The target is a protein from the archaeal class Methanopyri, annotated as a likely RNA-binding protein with a KH domain. Its binding site spans helical residues, strand residues and neighbouring loops, mixing hydrophobic side chains with charged ones.

Target sequence: MTQVKRLSGKERRALRARAVLLDPVVRIGKKGLTSGVIQEVDRQLEERGLIKVRFERNILRRYDRKELAEELARKVNAELIDVRGRTAVLFRPREGWRRFHGLSR

The binder is a nanobody, which starts as: QVQLVESGGGLVQAGGSLRLSCAASRSLSSLLNMGWYRQAPGKQRELVADIYFDSITVYADSVKGRFTIARDNAKNTAYLQMNSLKPEDTAVYYCNAVPLRSNSGPLWGQGTQVTVSS

Predicted starting complex, target first:
């Protein structure tokens, strides 16, 4: 069992600073946090560990971005690192217990 | 485009040590993380150790306390120090990295064999 679920304040600040350069890997539109969106965010976290998601304007007319980001983080068991503009940054260290495609590269 | 080259594998007796290296063709600052996976015959590939940027490390439970991952930015190289090796550590070890600014998936090294004899 890894012990990296909780981040120090220093670690959080370091991740936030570096995450500015990330490109969003998931876009979340008017349908919200569907099971499909949650599964894709989970998959991206499993592959990358630190990801940025983008909320489309149409969902933000209906929901607060901070509340959406917090709910997403809970659903995928990730640390919420940053919320700014229409983006949120999530961290869940890769754990390696998930299946990987064999030797394809 | 980043290329990863592993080295440092080999045959070692149980209880021994090995140090794997993974040299990147570009600055490590262009990578989100570097890590090692391993795959033993007939088993699935598993994460062994991961380092995000230069400070946040993660280890599989099976290697915690025995393996240490670190970066040397001057040499564009990550290292996996493997101590107290056991026969069950026998596997091909693959270096892996995720580009910071790419939408492509992880990059993989060619693999290096580690064999631990009893």
């Amino acid at each position: 069992m890894t012990q990296v679920k909780r981040l120090s304040g220093k670690e959080r600040r370091a991740l936030r600073a570096r995450a500015v350069l990330l490109d969003p890997v998931v876009r979340i539109g008017k349908k919200g946090l569907t099971s499909g969106v949650i599964q894709e965010v989970d998959r991206q976290l499993e592959e990358r560990g630190l990801i940025k998601v983008r909320f489309e304007r149409n969902i933000l007319r209906r929901y607060d971005r901070k509340e959406l980001a917090e709910e997403l983080a809970r659903k995928v068991n990730a640390e919420l690192i940053d919320v700014r503009g229409r983006t949120a940054v999530l961290f869940r260290p890769r754990e390696g217990w998930r299946r990987f495609h064999g030797l394809s590269r | 485009q980043v290329q990863l080259v592993e080295s440092g594998g080999g045959l070692v007796q149980a209880g021994g040590s090995l140090r794997l290296s993974c040299a990147a063709s570009r600055s490590l600052s262009s990578l989100l993380n570097m890590g090692w996976y391993r795959q033993a015959p007939g088993k699935q590939r598993e994460l062994v150790a991961d380092i995000y940027f230069d400070s946040i490390t993660v280890y599989a439970d099976s290697v915690k306390g025995r393996f240490t991952i670190a970066r040397d930015n001057a040499k564009n190289t990550a290292y996996l120090q493997m101590n107290s090796l056991k026969p069950e550590d026998t596997a091909v070890y693959y270096c892996n990295a995720v580009p910071l600014r790419s939408n492509s998936g992880p990059l993989w090294g060619q693999g290096t064999q580690v064999t631990v004899s009893s």

Numbering runs sequentially along each chain and follows no antibody scheme. All structures and binding effects here are computed, not measured, and may be mistaken.

At the outset, the nanobody's CDR2 loop lies against target Leu15, Arg18 and Phe91, CDR1 and CDR3 meet target Arg48, and the framework touches target Arg94 and Glu95. Each mutant is made from, and compared with, the current lead, initially this starting design.

The interface after I56T+P106N is plausibly much less stable. In the lead, Ile56 of CDR2 rests on target Glu11, Leu15 and Phe91, and Pro106 of CDR3 on target Glu47. Both replacements put polar groups where hydrocarbon was packed, but the mutant has no reliable pose, so neither can be singled out.

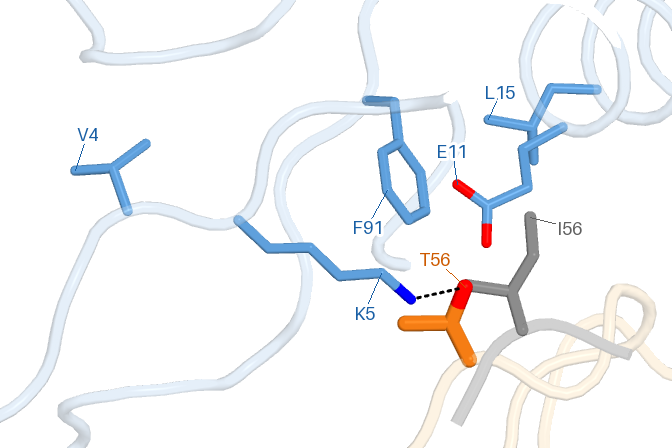
I56T beside target Glu11, Leu15 and Phe91, with the old side chain gray, the new one orange and target residues blue. These views use one predicted model apiece and draw its polar contacts as dashes; the text counts only contacts that most of the models share.

Scoring Y52Q+V58W suggests far poorer binding. Tyr52 in CDR2 covers target Gly49, Phe91 and Pro93 and hydrogen-bonds to the Arg94 backbone, while the nanobody's Val58 also touches Pro93. The mutant cannot be placed with confidence. Glutamine may offer too little surface, or tryptophan too much bulk.

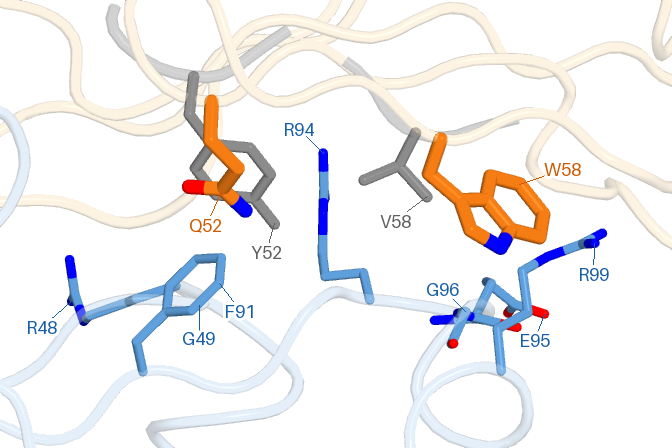
Y52Q+V58W near target Gly49, Phe91 and Arg94.

Given D50W, the model would expect diminished binding. Asp50 in CDR2 forms a salt bridge with target Arg94. Tryptophan removes the negative charge and adds a large ring, and no dependable pose emerges.

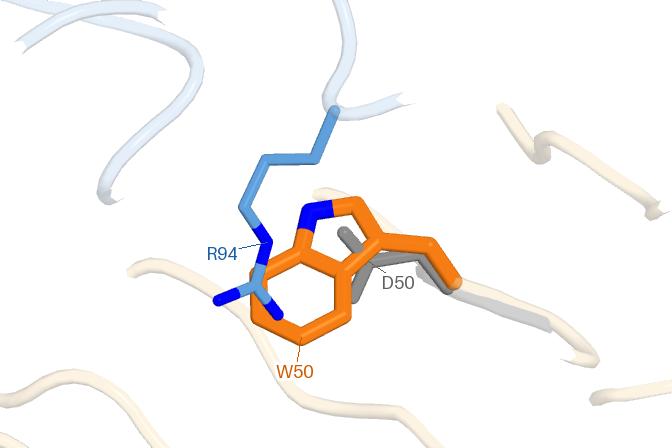
D50W laid onto the earlier pose, beside target Arg94.

The interface after F53I+N103R is plausibly more stable, and this mutant becomes the current lead. Phe53 in CDR2 lay against target Leu15, Arg18 and Leu50; in a shifted pose, isoleucine meets Ala14 and Arg18, and the nanobody's Leu100 also reaches Arg18. In CDR3, Asn103 only grazed target Arg48, and its arginine successor finds no steady partner. These contacts do not clearly explain the gain.

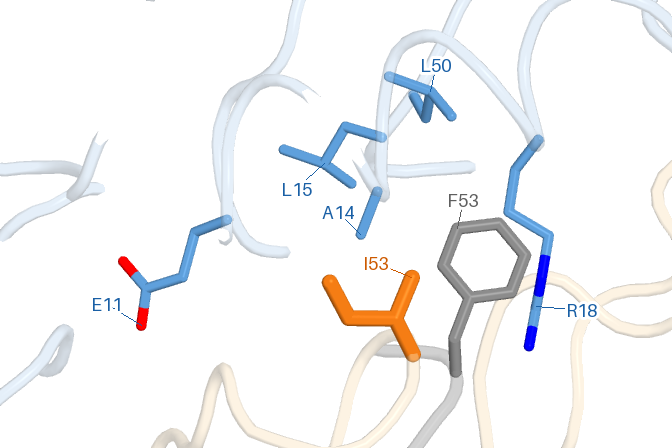
F53I among target Ala14, Leu15, Arg18 and Leu50.

Scoring S55I suggests essentially unchanged binding. The larger CDR2 side chain turns a glancing touch on target Glu11 into packing, but the nanobody's Leu100 loses target Leu21. One contact may offset the other, and the lead stays as it is.

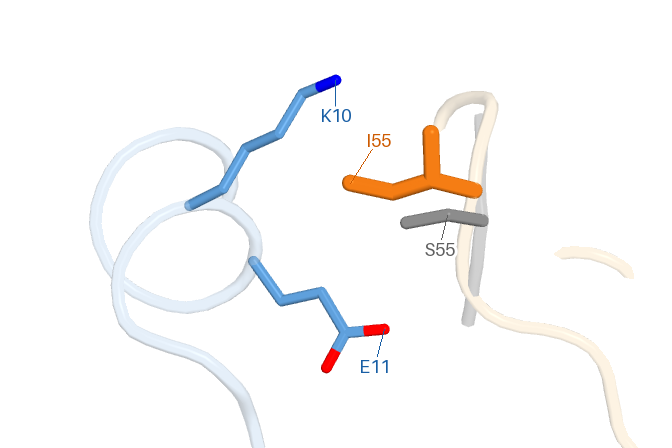
S55I next to target Lys10 and Glu11.

Given D50W, now on the new lead, the model would expect greatly diminished binding. Again the salt bridge to target Arg94 is forfeited and the pose is uncertain. A loss in two backgrounds points to the replacement itself, though it cannot separate charge from size.

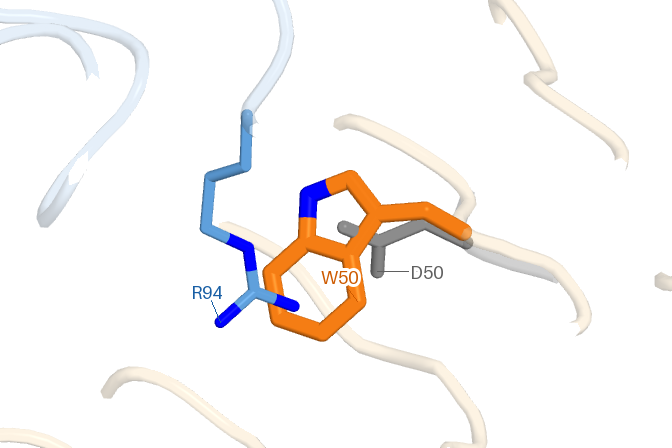
D50W superimposed on the lead's pose, with target Arg94.

The interface after I53N+L100F is plausibly less stable. Asparagine at 53 only brushes target Ala14, giving up the packing isoleucine had there and on Arg18. In CDR3, phenylalanine keeps Leu100's contacts with target Arg18 and Leu21 but loses Leu22. Reduced hydrophobic contact at either position could be responsible.

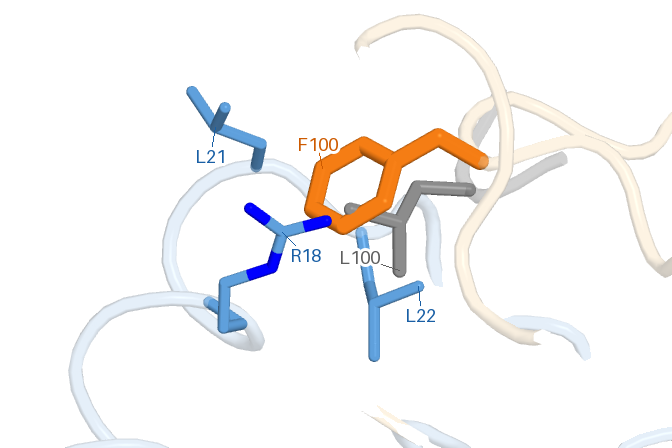
L100F against target Arg18, Leu21 and Leu22.

Scoring I53F+I56V suggests much better binding, making this the current lead. The restored Phe53 returns to target Leu15, Arg18 and Leu50. Val56, one carbon shorter than isoleucine, keeps target Glu11 and Leu15 but releases Phe91 and Phe100.

The pose shifts too. The nanobody's Asn33 gains a hydrogen bond to the backbone of target Arg48, and Tyr52 reaches target Leu50. Framework Arg71 no longer sits near the like-charged target Arg18, although the nanobody's Leu100 loses Arg18 and Leu22. Perhaps the smaller valine lets the ring seat better, but the two replacements share the credit.

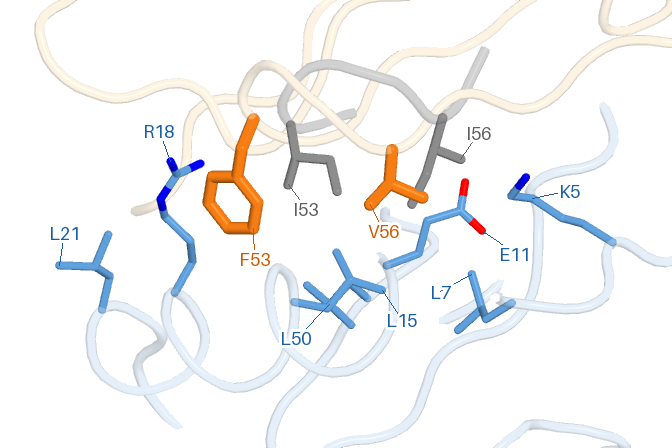
I53F+I56V with target Glu11, Leu15, Arg18 and Leu50.

Given M34I, the model would expect sharply diminished binding. Met34 in CDR1 hardly touches target Arg94, and isoleucine makes no lasting contact, so direct interactions explain little. This position usually faces the nanobody's core, where a branched side chain might disturb loop support, consistent with the shifted pose.

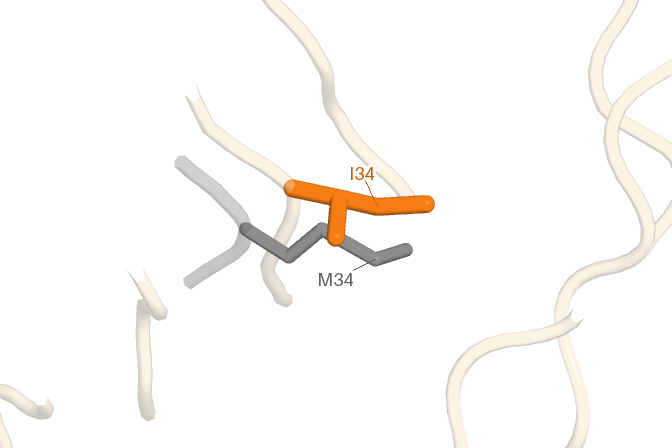
M34I, with no target residue near enough to be drawn.

The interface after D50S is plausibly far less stable. Serine cannot form a salt bridge with target Arg94, and no trustworthy pose is found. Since a small residue fares poorly here just as a large one does, the missing charge is the likelier cause.

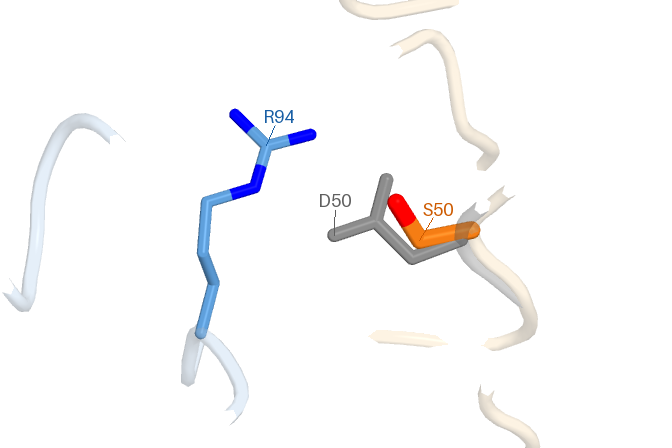
D50S overlaid on the earlier pose, near target Arg94.

Scoring L32Q suggests better binding, and the replacement joins the current lead. Leu32 in CDR1 simply packed against target Arg48 and Leu50. Glutamine hydrogen-bonds to the backbone of both and packs on target Leu22. Elsewhere, backbone hydrogen bonds appear from the nanobody's Leu47 to target Glu95 and from its Ser104 to target Arg48. The amide probably helps by satisfying backbone polar groups that leucine could only cover.

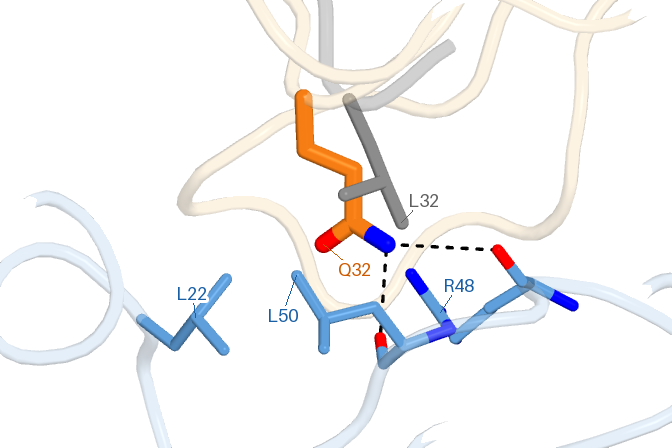
L32Q beside target Leu22, Arg48 and Leu50.

Given P99D+R101E, the model would expect much weaker binding. In the lead's CDR3, Arg101 forms a salt bridge with target Asp23, while Pro99 merely skims target Arg48. The mutant has no convincing pose. Glutamate could repel Asp23, and losing proline could loosen the loop.

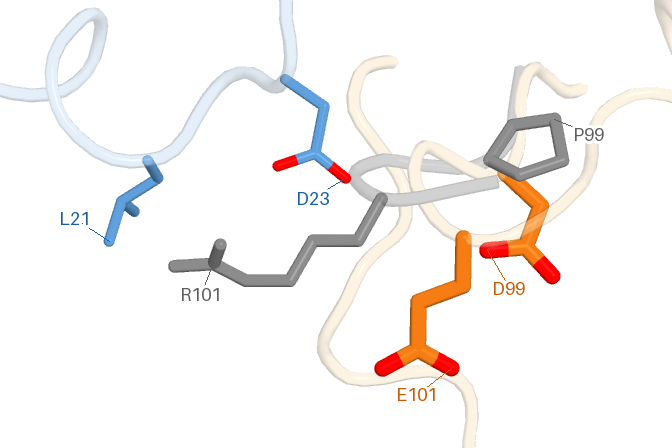
P99D+R101E placed on the earlier pose, with target Leu21 and Asp23.

The interface after V56A+R101L is plausibly much less stable. Alanine still touches target Glu11 and Leu15, but leucine abandons the Asp23 salt bridge and only grazes target Arg48. As the pose moves, the nanobody's Phe53 loses target Leu15, and its Asn33 and Leu47 lose their hydrogen bonds. Both the lost charge and the smaller side chain at 56 may contribute.

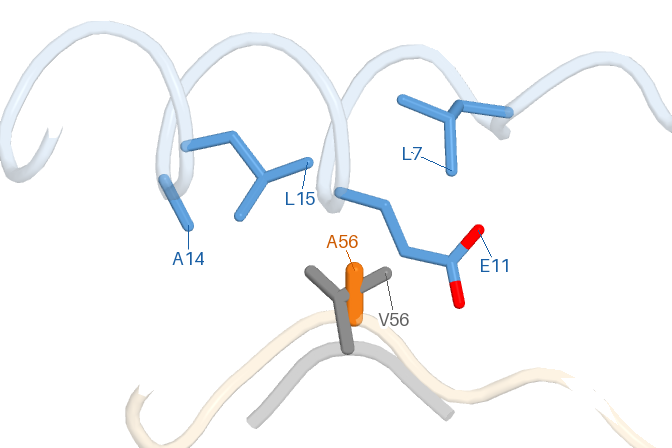
V56A near target Leu7, Glu11, Ala14 and Leu15.

Scoring L100F+P106V suggests poorer binding. Locally little seems amiss: phenylalanine keeps target Leu21 and adds Leu22, and valine keeps target Glu47. Farther away, the nanobody's Asp61 gains target Gln3, but Thr57 and Val58 lose target Lys5, and Leu47 loses its hydrogen bond to target Glu95. Extra packing in CDR3 apparently fails to repay these losses.

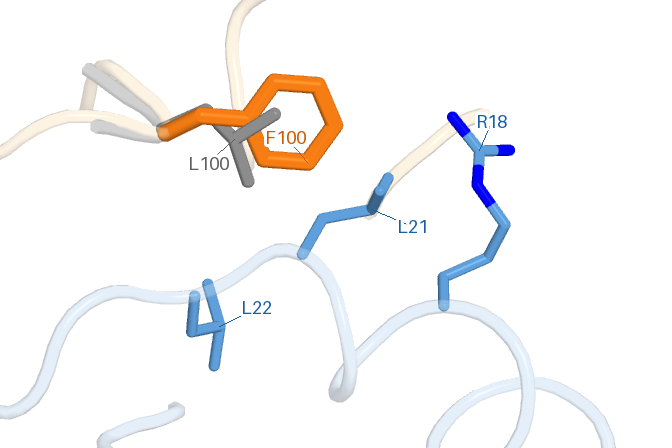
L100F alongside target Arg18, Leu21 and Leu22.

Given Y52I+L100Y, the model would expect greatly reduced binding. Isoleucine leaves Tyr52's place on target Gly49, Leu50 and Phe91 and scarcely reaches target Trp97. Tyrosine at 100 exchanges target Leu21 for packing and a hydrogen bond with Arg18. In the shifted pose, framework Tyr37 and Leu47 lose target Arg94 and Glu95, suggesting that the disruption spreads well beyond the replacements.

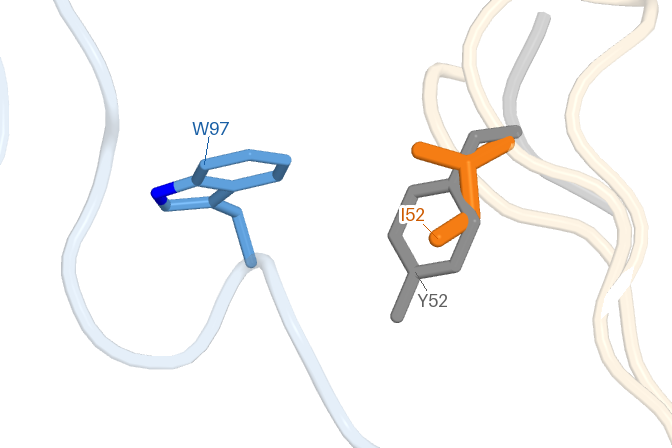
Y52I with target Trp97, the old binder laid onto the new pose.

The interface after D50T+R101K is plausibly less stable. Threonine has no steady contact with the target, whereas lysine preserves the salt bridge to target Asp23 and hydrogen-bonds to the Leu21 backbone. The nanobody's Arg103 gains a bond to the backbone of target Pro24, while Gln32 and Leu47 each lose one. Given the other mutants at 50, the missing Arg94 salt bridge is the main suspect.

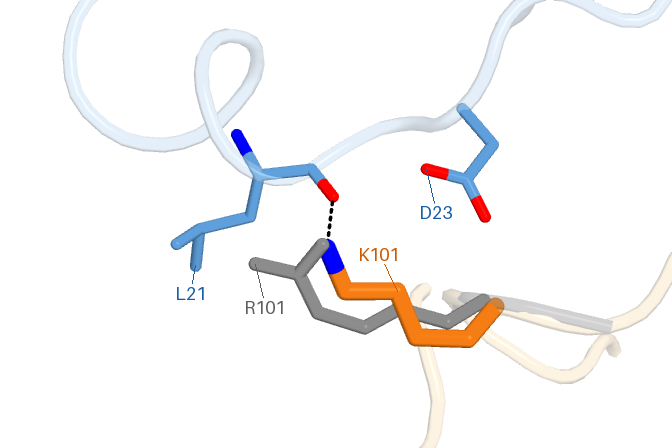
R101K next to target Leu21 and Asp23.

Scoring Y52L+G105W suggests far poorer binding. Leucine retains target Leu50 and Phe91 and trades Gly49 for Leu15. Gly105 in CDR3 lay lightly against target Glu47 and Arg48, where tryptophan makes no consistent contact. The nanobody's Pro106 loses target Glu47, Val58 loses target Lys5, and Leu47 loses its backbone bond. Leucine may be a poor substitute for a flat ring, or tryptophan may distort the loop.

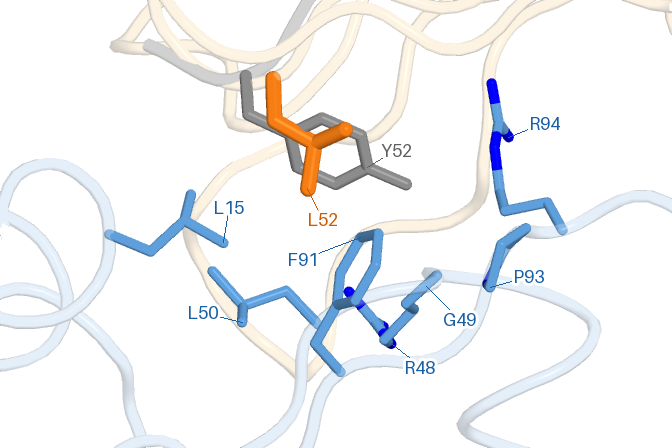
Y52L among target Leu15, Gly49, Leu50 and Phe91.

Given Y52E+G105D, the model would expect severely diminished binding. The nanobody adopts a different pose, with Glu52 packing on target Arg13 and forming a salt bridge with Arg16, while Asp105 has no regular partner. A charge probably suits tyrosine's largely nonpolar patch badly, and the new salt bridge does not appear to compensate.

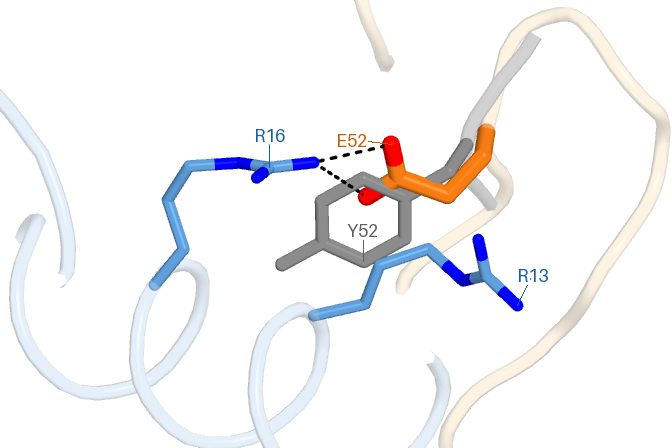
Y52E with target Arg13 and Arg16, the old binder superimposed on the new pose.

The best design overall carries L32Q+I56V+N103R, with position 53 back to phenylalanine. It has a confidently modelled interface and is predicted to bind far better than the start.

Final sequence: QVQLVESGGGLVQAGGSLRLSCAASRSLSSLQNMGWYRQAPGKQRELVADIYFDSVTVYADSVKGRFTIARDNAKNTAYLQMNSLKPEDTAVYYCNAVPLRSRSGPLWGQGTQVTVSS

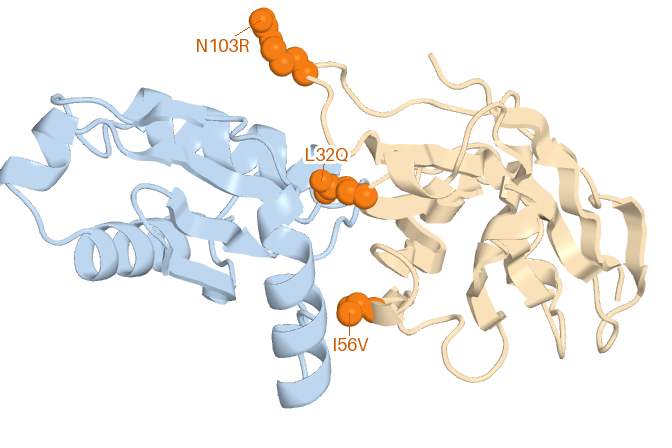
The final complex, with the target pale blue, the binder pale orange and side chains that differ from the start as orange spheres.

The predictions favor a binder with a negative charge at 50 facing target Arg94, and a glutamine at 32 that bonds to the backbone of target Arg48 and Leu50. Single replacements support both choices, as well as keeping Met34. Evidence from paired replacements is less direct, but favors Tyr52 over target Gly49, Leu50 and Phe91, and Phe53 together with a compact Val56 around target Leu15. In CDR3 it favors leucine at 100 against target Leu21 and a positive charge at 101 for target Asp23, while the contribution of Arg103 remains unresolved.

The predictions discourage neutralizing position 50, removing the ring at 52, enlarging 100, or replacing Gly105 with a bulky or acidic residue. They also discourage gaining a local contact at the expense of the framework's hold on target Arg94 and Glu95.